Swaps in a minibinder against a bacterial DUF1428 domain-containing protein

The target is a DUF1428 domain-containing protein from bacteria.

Target sequence: MYVDGFVIACPRANKDKFIEHAKLGDSVFMDLGATRVVECWGDDVSEGKTTDFRMAVKAEDDEEVLFSWIEWPDKATRDAAMAKMTEWMEDPSKADPRMDPEKNPMPFDGKRLIFGGFMPIVELGGDQ

Starting binder: MENFEEWSEEELLEEIRRIGKIFLKYLSKYGDKYVEKLKKILGSDDEELMENLDELVEIIGKKAAFYPVAFKLFFKLSRAVDELKEKRRR

Backbone model:
Amino acid sequence: MYVDGFVIACPRANKDKFIEHAKLGDSVFMDLGATRVVECWGDDVSEGKTTDFRMAVKAEDDEEVLFSWIEWPDKATRDAAMAKMTEWMEDPSKADPRMDPEKNPMPFDGKRLIFGGFMPIVELGGDQ
Amino acid sequence: MENFEEWSEEELLEEIRRIGKIFLKYLSKYGDKYVEKLKKILGSDDEELMENLDELVEIIGKKAAFYPVAFKLFFKLSRAVDELKEKRRR
């Protein structure tokens, strides 16, 4: 299993817009071989002194923090998906229509997004 | 990950233009409101580009997070711009 993780600051007024547009974008990841995508709206997010989730993304007073991730079966599948999306950016005539920024505009400030790829090193309570 | 500290100013400017043109090509397909501004910045000479680096990063950053690969390109752009500015200060 391989994981891409996200921390996002999203205006609370945009929650329904976020859900709508995340469904479109997340379905692209599923079609490219992701096994699960989860988008989590902040509920009981701890306030820290040195750091916390809100500080990490410089969340403003009217924003909520999302903690989200993509599960891939392996890194090779994830890397192939990223390569396909790179191909789409470099040749927009090949791009999936769900990647149209006018039809699927972002309801949050992209400059403050946190993103990275992670290898699970401990996995408990998994299935098979 | 690139060690941009080892790159020349010319190499950094070339990479900044390369990434900027990828975003320009993509946004042009959809008629984005920043297309004409991006064309002007990316089509200018190196001195004018230097004067507009902050605006370039700002525009591209607004458009970068619609999926992970666009965001990776934006981070690379932002790092290259930071290094170029640092070299000019030294």

All the structures and changes in binding described here come from computation, not measurement.

1. Y26F is predicted to be tolerated, with no real change, so the starting design remains the parent, the best design so far. In the binder's first helix, Y26 lies against target M89, P92 and P101 and hydrogen-bonds to the M99 backbone. Phenylalanine loses that bond but keeps the packing and adds target W88, suggesting that the ring matters more than the hydroxyl.

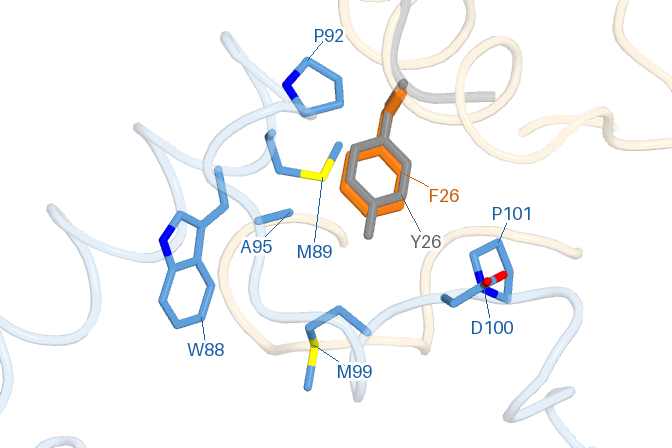
Y26F near target W88, M89, P92, M99 and P101, with the old side chain gray, the new one orange and target residues blue. These views use one predicted model apiece and draw its polar contacts as dashes; the text counts only contacts that most of the models share.

2. E58D, in helix 3, is also predicted to be neutral and is not kept. The shorter acid no longer packs against target K111 but still forms the salt bridge, which is probably the useful part of the contact.

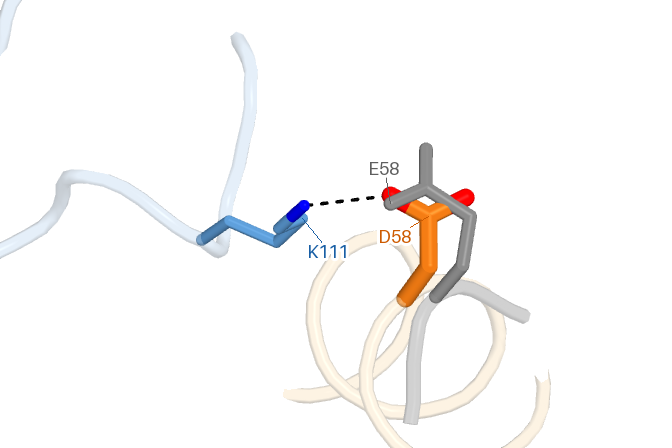
E58D beside target K111.

3. I22N is predicted to be tolerated, and the parent stays. I22, in helix 1, rests on target M89, which asparagine hardly reaches. Several other binder residues cover that methionine, perhaps making this contact dispensable.

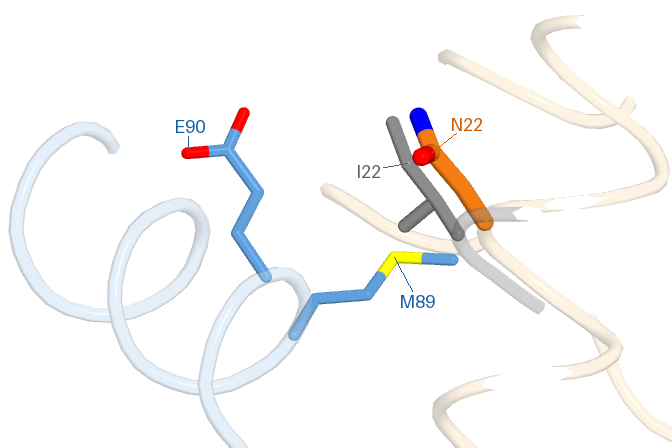
I22N beside target M89 and E90.

4. Y30F is predicted to be advantageous, and this mutant becomes the parent. The helix 1 ring keeps target D100 and P101 and adds A95. Nearby, binder Y26 gains target W88 and A95, and binder L27 reaches P101. Removing the hydroxyl may let the helix settle more closely against this target loop.

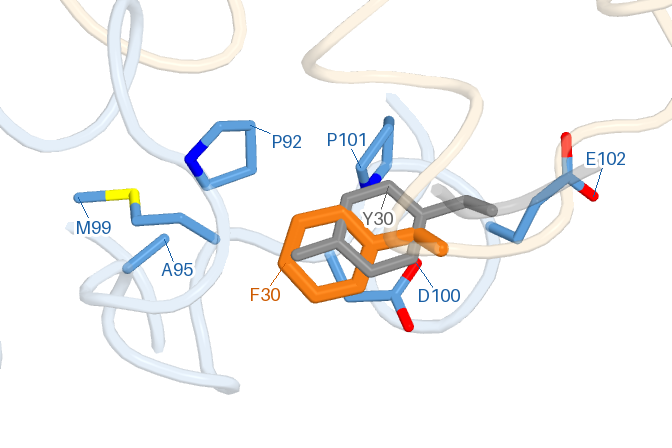
Y30F near target A95, D100 and P101.

5. K63M+P68Y is predicted to be severely damaging and is dropped. In the parent, K63 in helix 3 forms a salt bridge with target E102, while P68 in helix 4 sits among target F6, F29, M82, M85 and F115. The mutant cannot be placed reliably on the target. Either the lost charge or crowding by tyrosine could be responsible.

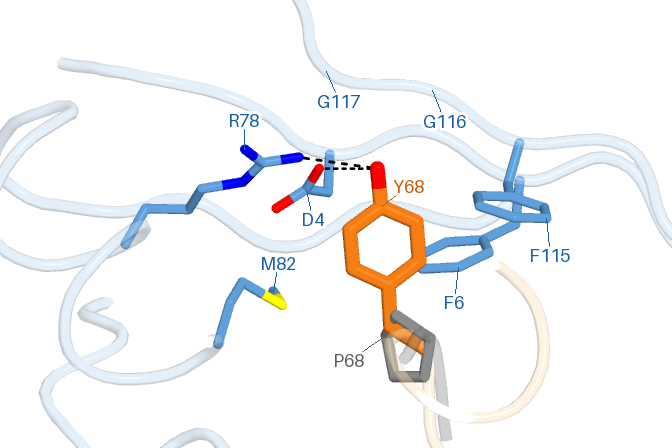
P68Y near target F6, M82 and F115.

6. P68L alone is predicted to be damaging, so proline stays. Leucine keeps most of the hydrophobic partners but trades target F29 for the charged D4, and binder F66 shifts its contacts too. Hydrophobicity seems insufficient here; proline's compact ring may fit better, or hold the beginning of the helix in shape.

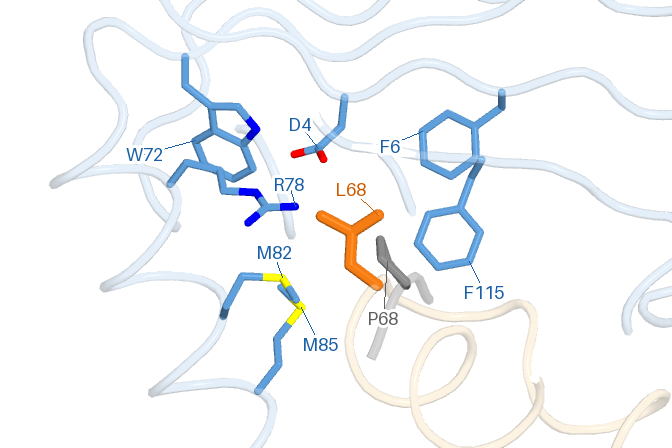
P68L among target D4, F6, M82, M85 and F115.

7. A65P, in the loop before helix 4, is predicted to be advantageous and is carried forward. Alanine touches target M106, whereas proline touches M89. The larger change is next door, where binder F66 leaves M89 and gains target F6, H21 and F29. Proline restricts the backbone and plausibly steers its neighbor into this aromatic pocket.

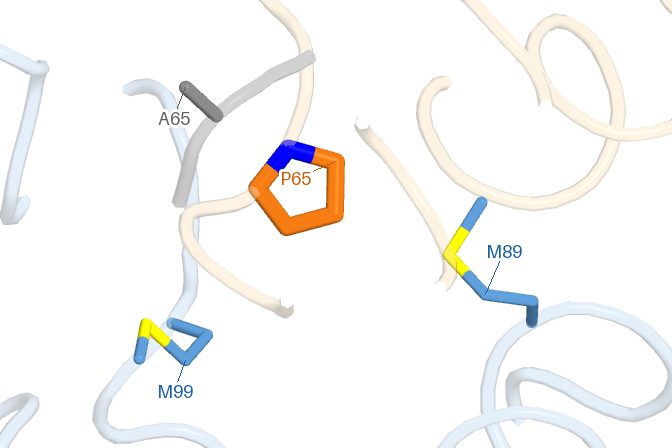
A65P near target M89 and M99, with the old binder laid onto the new pose.

8. E58D, now on the updated parent, is again predicted to be tolerated without benefit and is left behind. Both acids pair with target K111, so side-chain length appears to matter little.

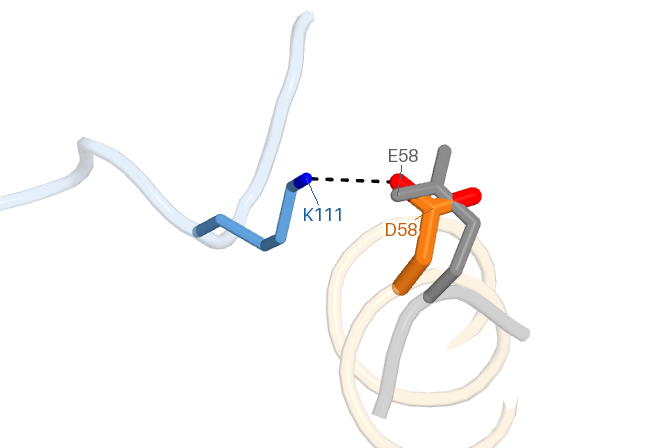
E58D with target K111.

9. For G61Y+F71D, the predicted effect is severely damaging, and the parent stands. G61 in helix 3 just grazes target M106, G110 and K111, and F71 in helix 4 lies on target M106, G110, L113 and F115. No dependable pose emerges for the mutant. Tyrosine may lack room, and aspartate would bring charge onto a largely nonpolar patch, but their effects cannot be separated.

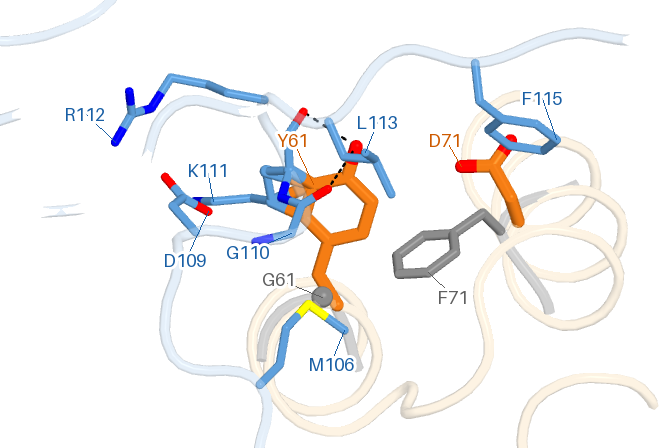
G61Y+F71D near target M106, G110, K111, L113 and F115.

10. P68Q+F75S is predicted to be damaging and is discarded. Glutamine hydrogen-bonds to target D4 and R78 but gives up proline's contacts with F29 and M85. Farther along helix 4, serine loses the contact F75 makes with target F115. The new polar bonds apparently do not repay the lost packing, though neither swap can be blamed alone.

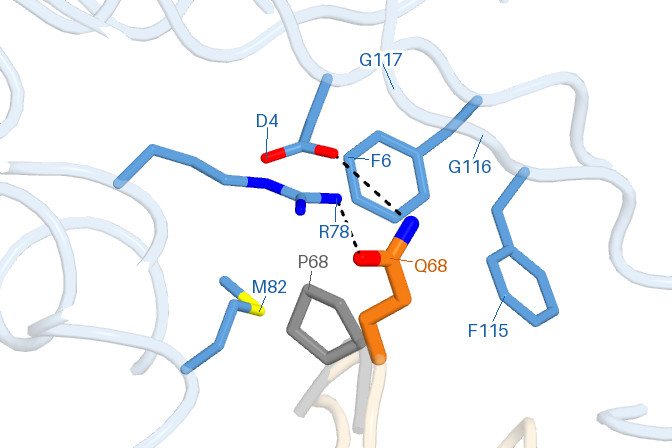
P68Q near target D4, R78, M82 and F115.

11. K29F, in helix 1, is predicted to be neutral, so lysine remains. Both side chains lie against target P92 and S93. The ring finds no new partner, which may be why extra hydrophobicity brings nothing.

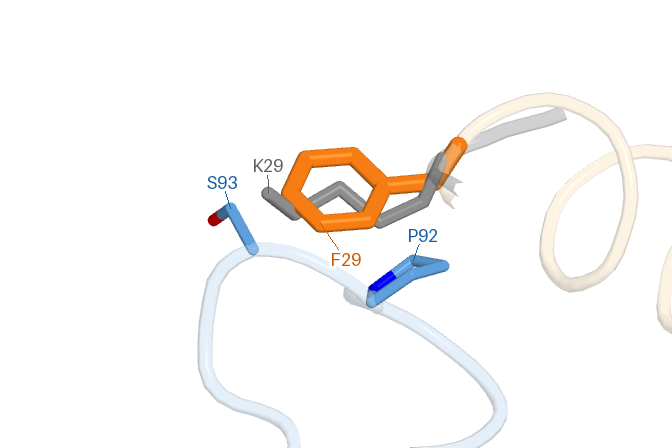
K29F beside target P92 and S93.

12. P65G is predicted to be damaging, and the parent keeps its proline. Glycine loses target M89 and only brushes M106 and L113, while binder F66 loses target F6 and F108. With both alanine and glycine faring worse than proline, a stiff loop that positions F66 is a likely explanation.

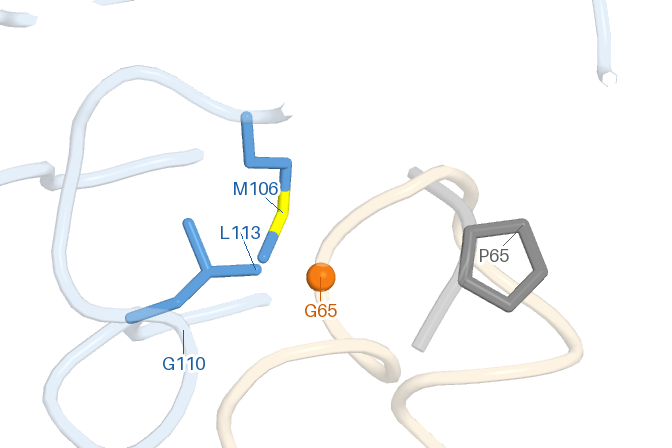
P65G near target M106, G110 and L113, with the old binder superposed on the new pose.

13. F74N is predicted to be tolerated but is not adopted. The helix 4 phenylalanine leans on target K111, whereas asparagine makes only glancing contact with G110 and K111. This ring appears to be peripheral to the hydrophobic center of the interface.

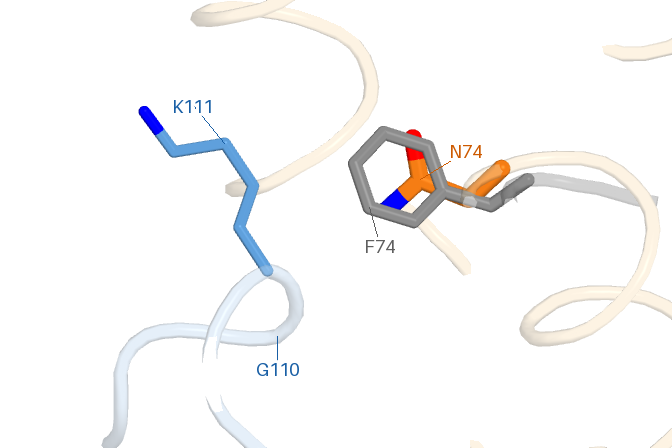
F74N beside target G110 and K111.

14. F30R+K62W is predicted to be very damaging and is rejected. Arginine forms a salt bridge with target D100 and touches P92, but loses the ring's packing on A95 and P101. Binder K25 also lets go of target E90 and P92. In helix 3, position 62 scarcely meets the target with either side chain. The contacts point toward a disturbed helix 1, although tryptophan may contribute.

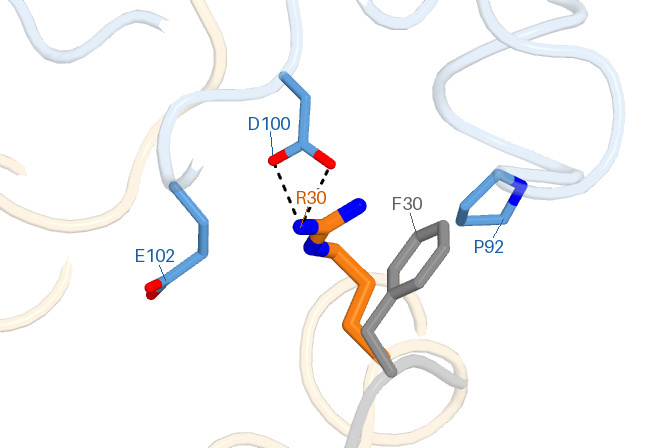
F30R near target P92, D100 and E102, with the old binder laid onto the new pose.

15. F66L is predicted to be damaging, so phenylalanine stays. From the binder loop, F66 reaches target F6, H21, F29, M99, M106, F108 and L113. Leucine retains only H21 and F108, suggesting that a smaller, aliphatic side chain underfills this pocket.

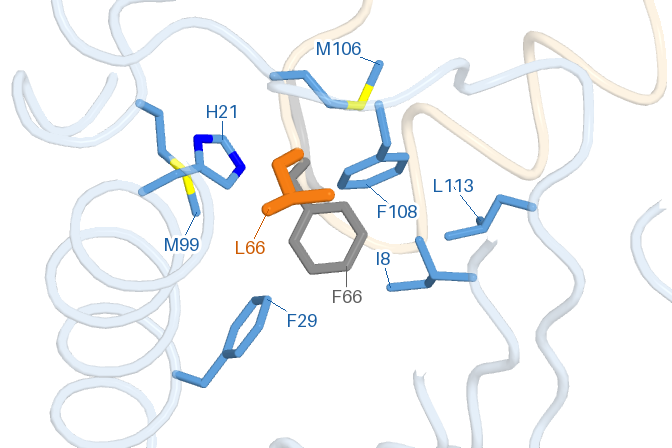
F66L among target H21, F29, M99, M106, F108 and L113.

16. V35A+K87R is predicted to be advantageous, and both swaps are kept. Neither position 35 in helix 2 nor position 87 in helix 4 makes lasting contact with the target, before or after. Elsewhere, binder F30 gains target P97, binder D32 gains P101 and binder F75 gains L113. The effect may be indirect, but the contacts do not reveal how it arises or which swap causes it.

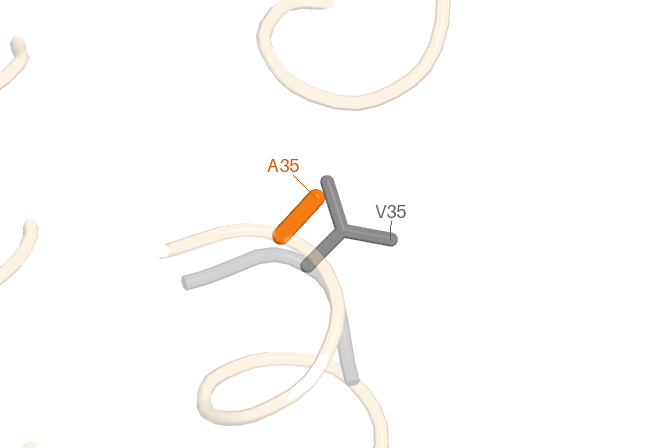
V35A, with no target residue close enough to draw.

The best design overall is Y30F+V35A+A65P+K87R, a combination predicted to be strongly advantageous relative to the start.

Final binder: MENFEEWSEEELLEEIRRIGKIFLKYLSKFGDKYAEKLKKILGSDDEELMENLDELVEIIGKKAPFYPVAFKLFFKLSRAVDELKERRRR

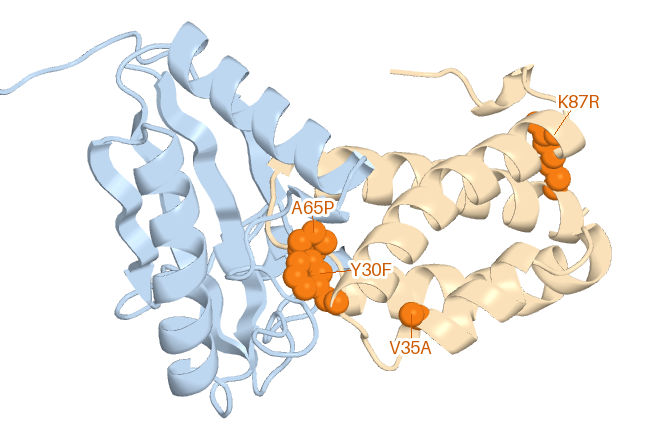
The final complex, with the target pale blue, the binder pale orange and the side chains that differ from the start as orange spheres.

Against this target, the predictions favor closely fitted nonpolar packing in two regions. In the first, the binder's loop and helix 4 meet a surface rich in phenylalanine and methionine. The preferred residues are a rigid proline at binder position 65, an aromatic ring at 66 and a compact proline at 68. Binder Y67, F71 and F75 extend this packing, although none is tested alone. In the second, helix 1 covers the target stretch from M89 to P101, with either tyrosine or phenylalanine at binder position 26 and preferably phenylalanine at 30.

The predictions leave more freedom at binder positions 22, 29 and 74, accept either acid at 58, and favor A35 with R87 away from the interface. They argue against loosening the loop at 65, shrinking the side chain at 66 or enlarging it at 68. On the less certain evidence of paired swaps, they also disfavor polar or charged residues at 30, 68, 71 and 75, even where a new hydrogen bond or salt bridge forms.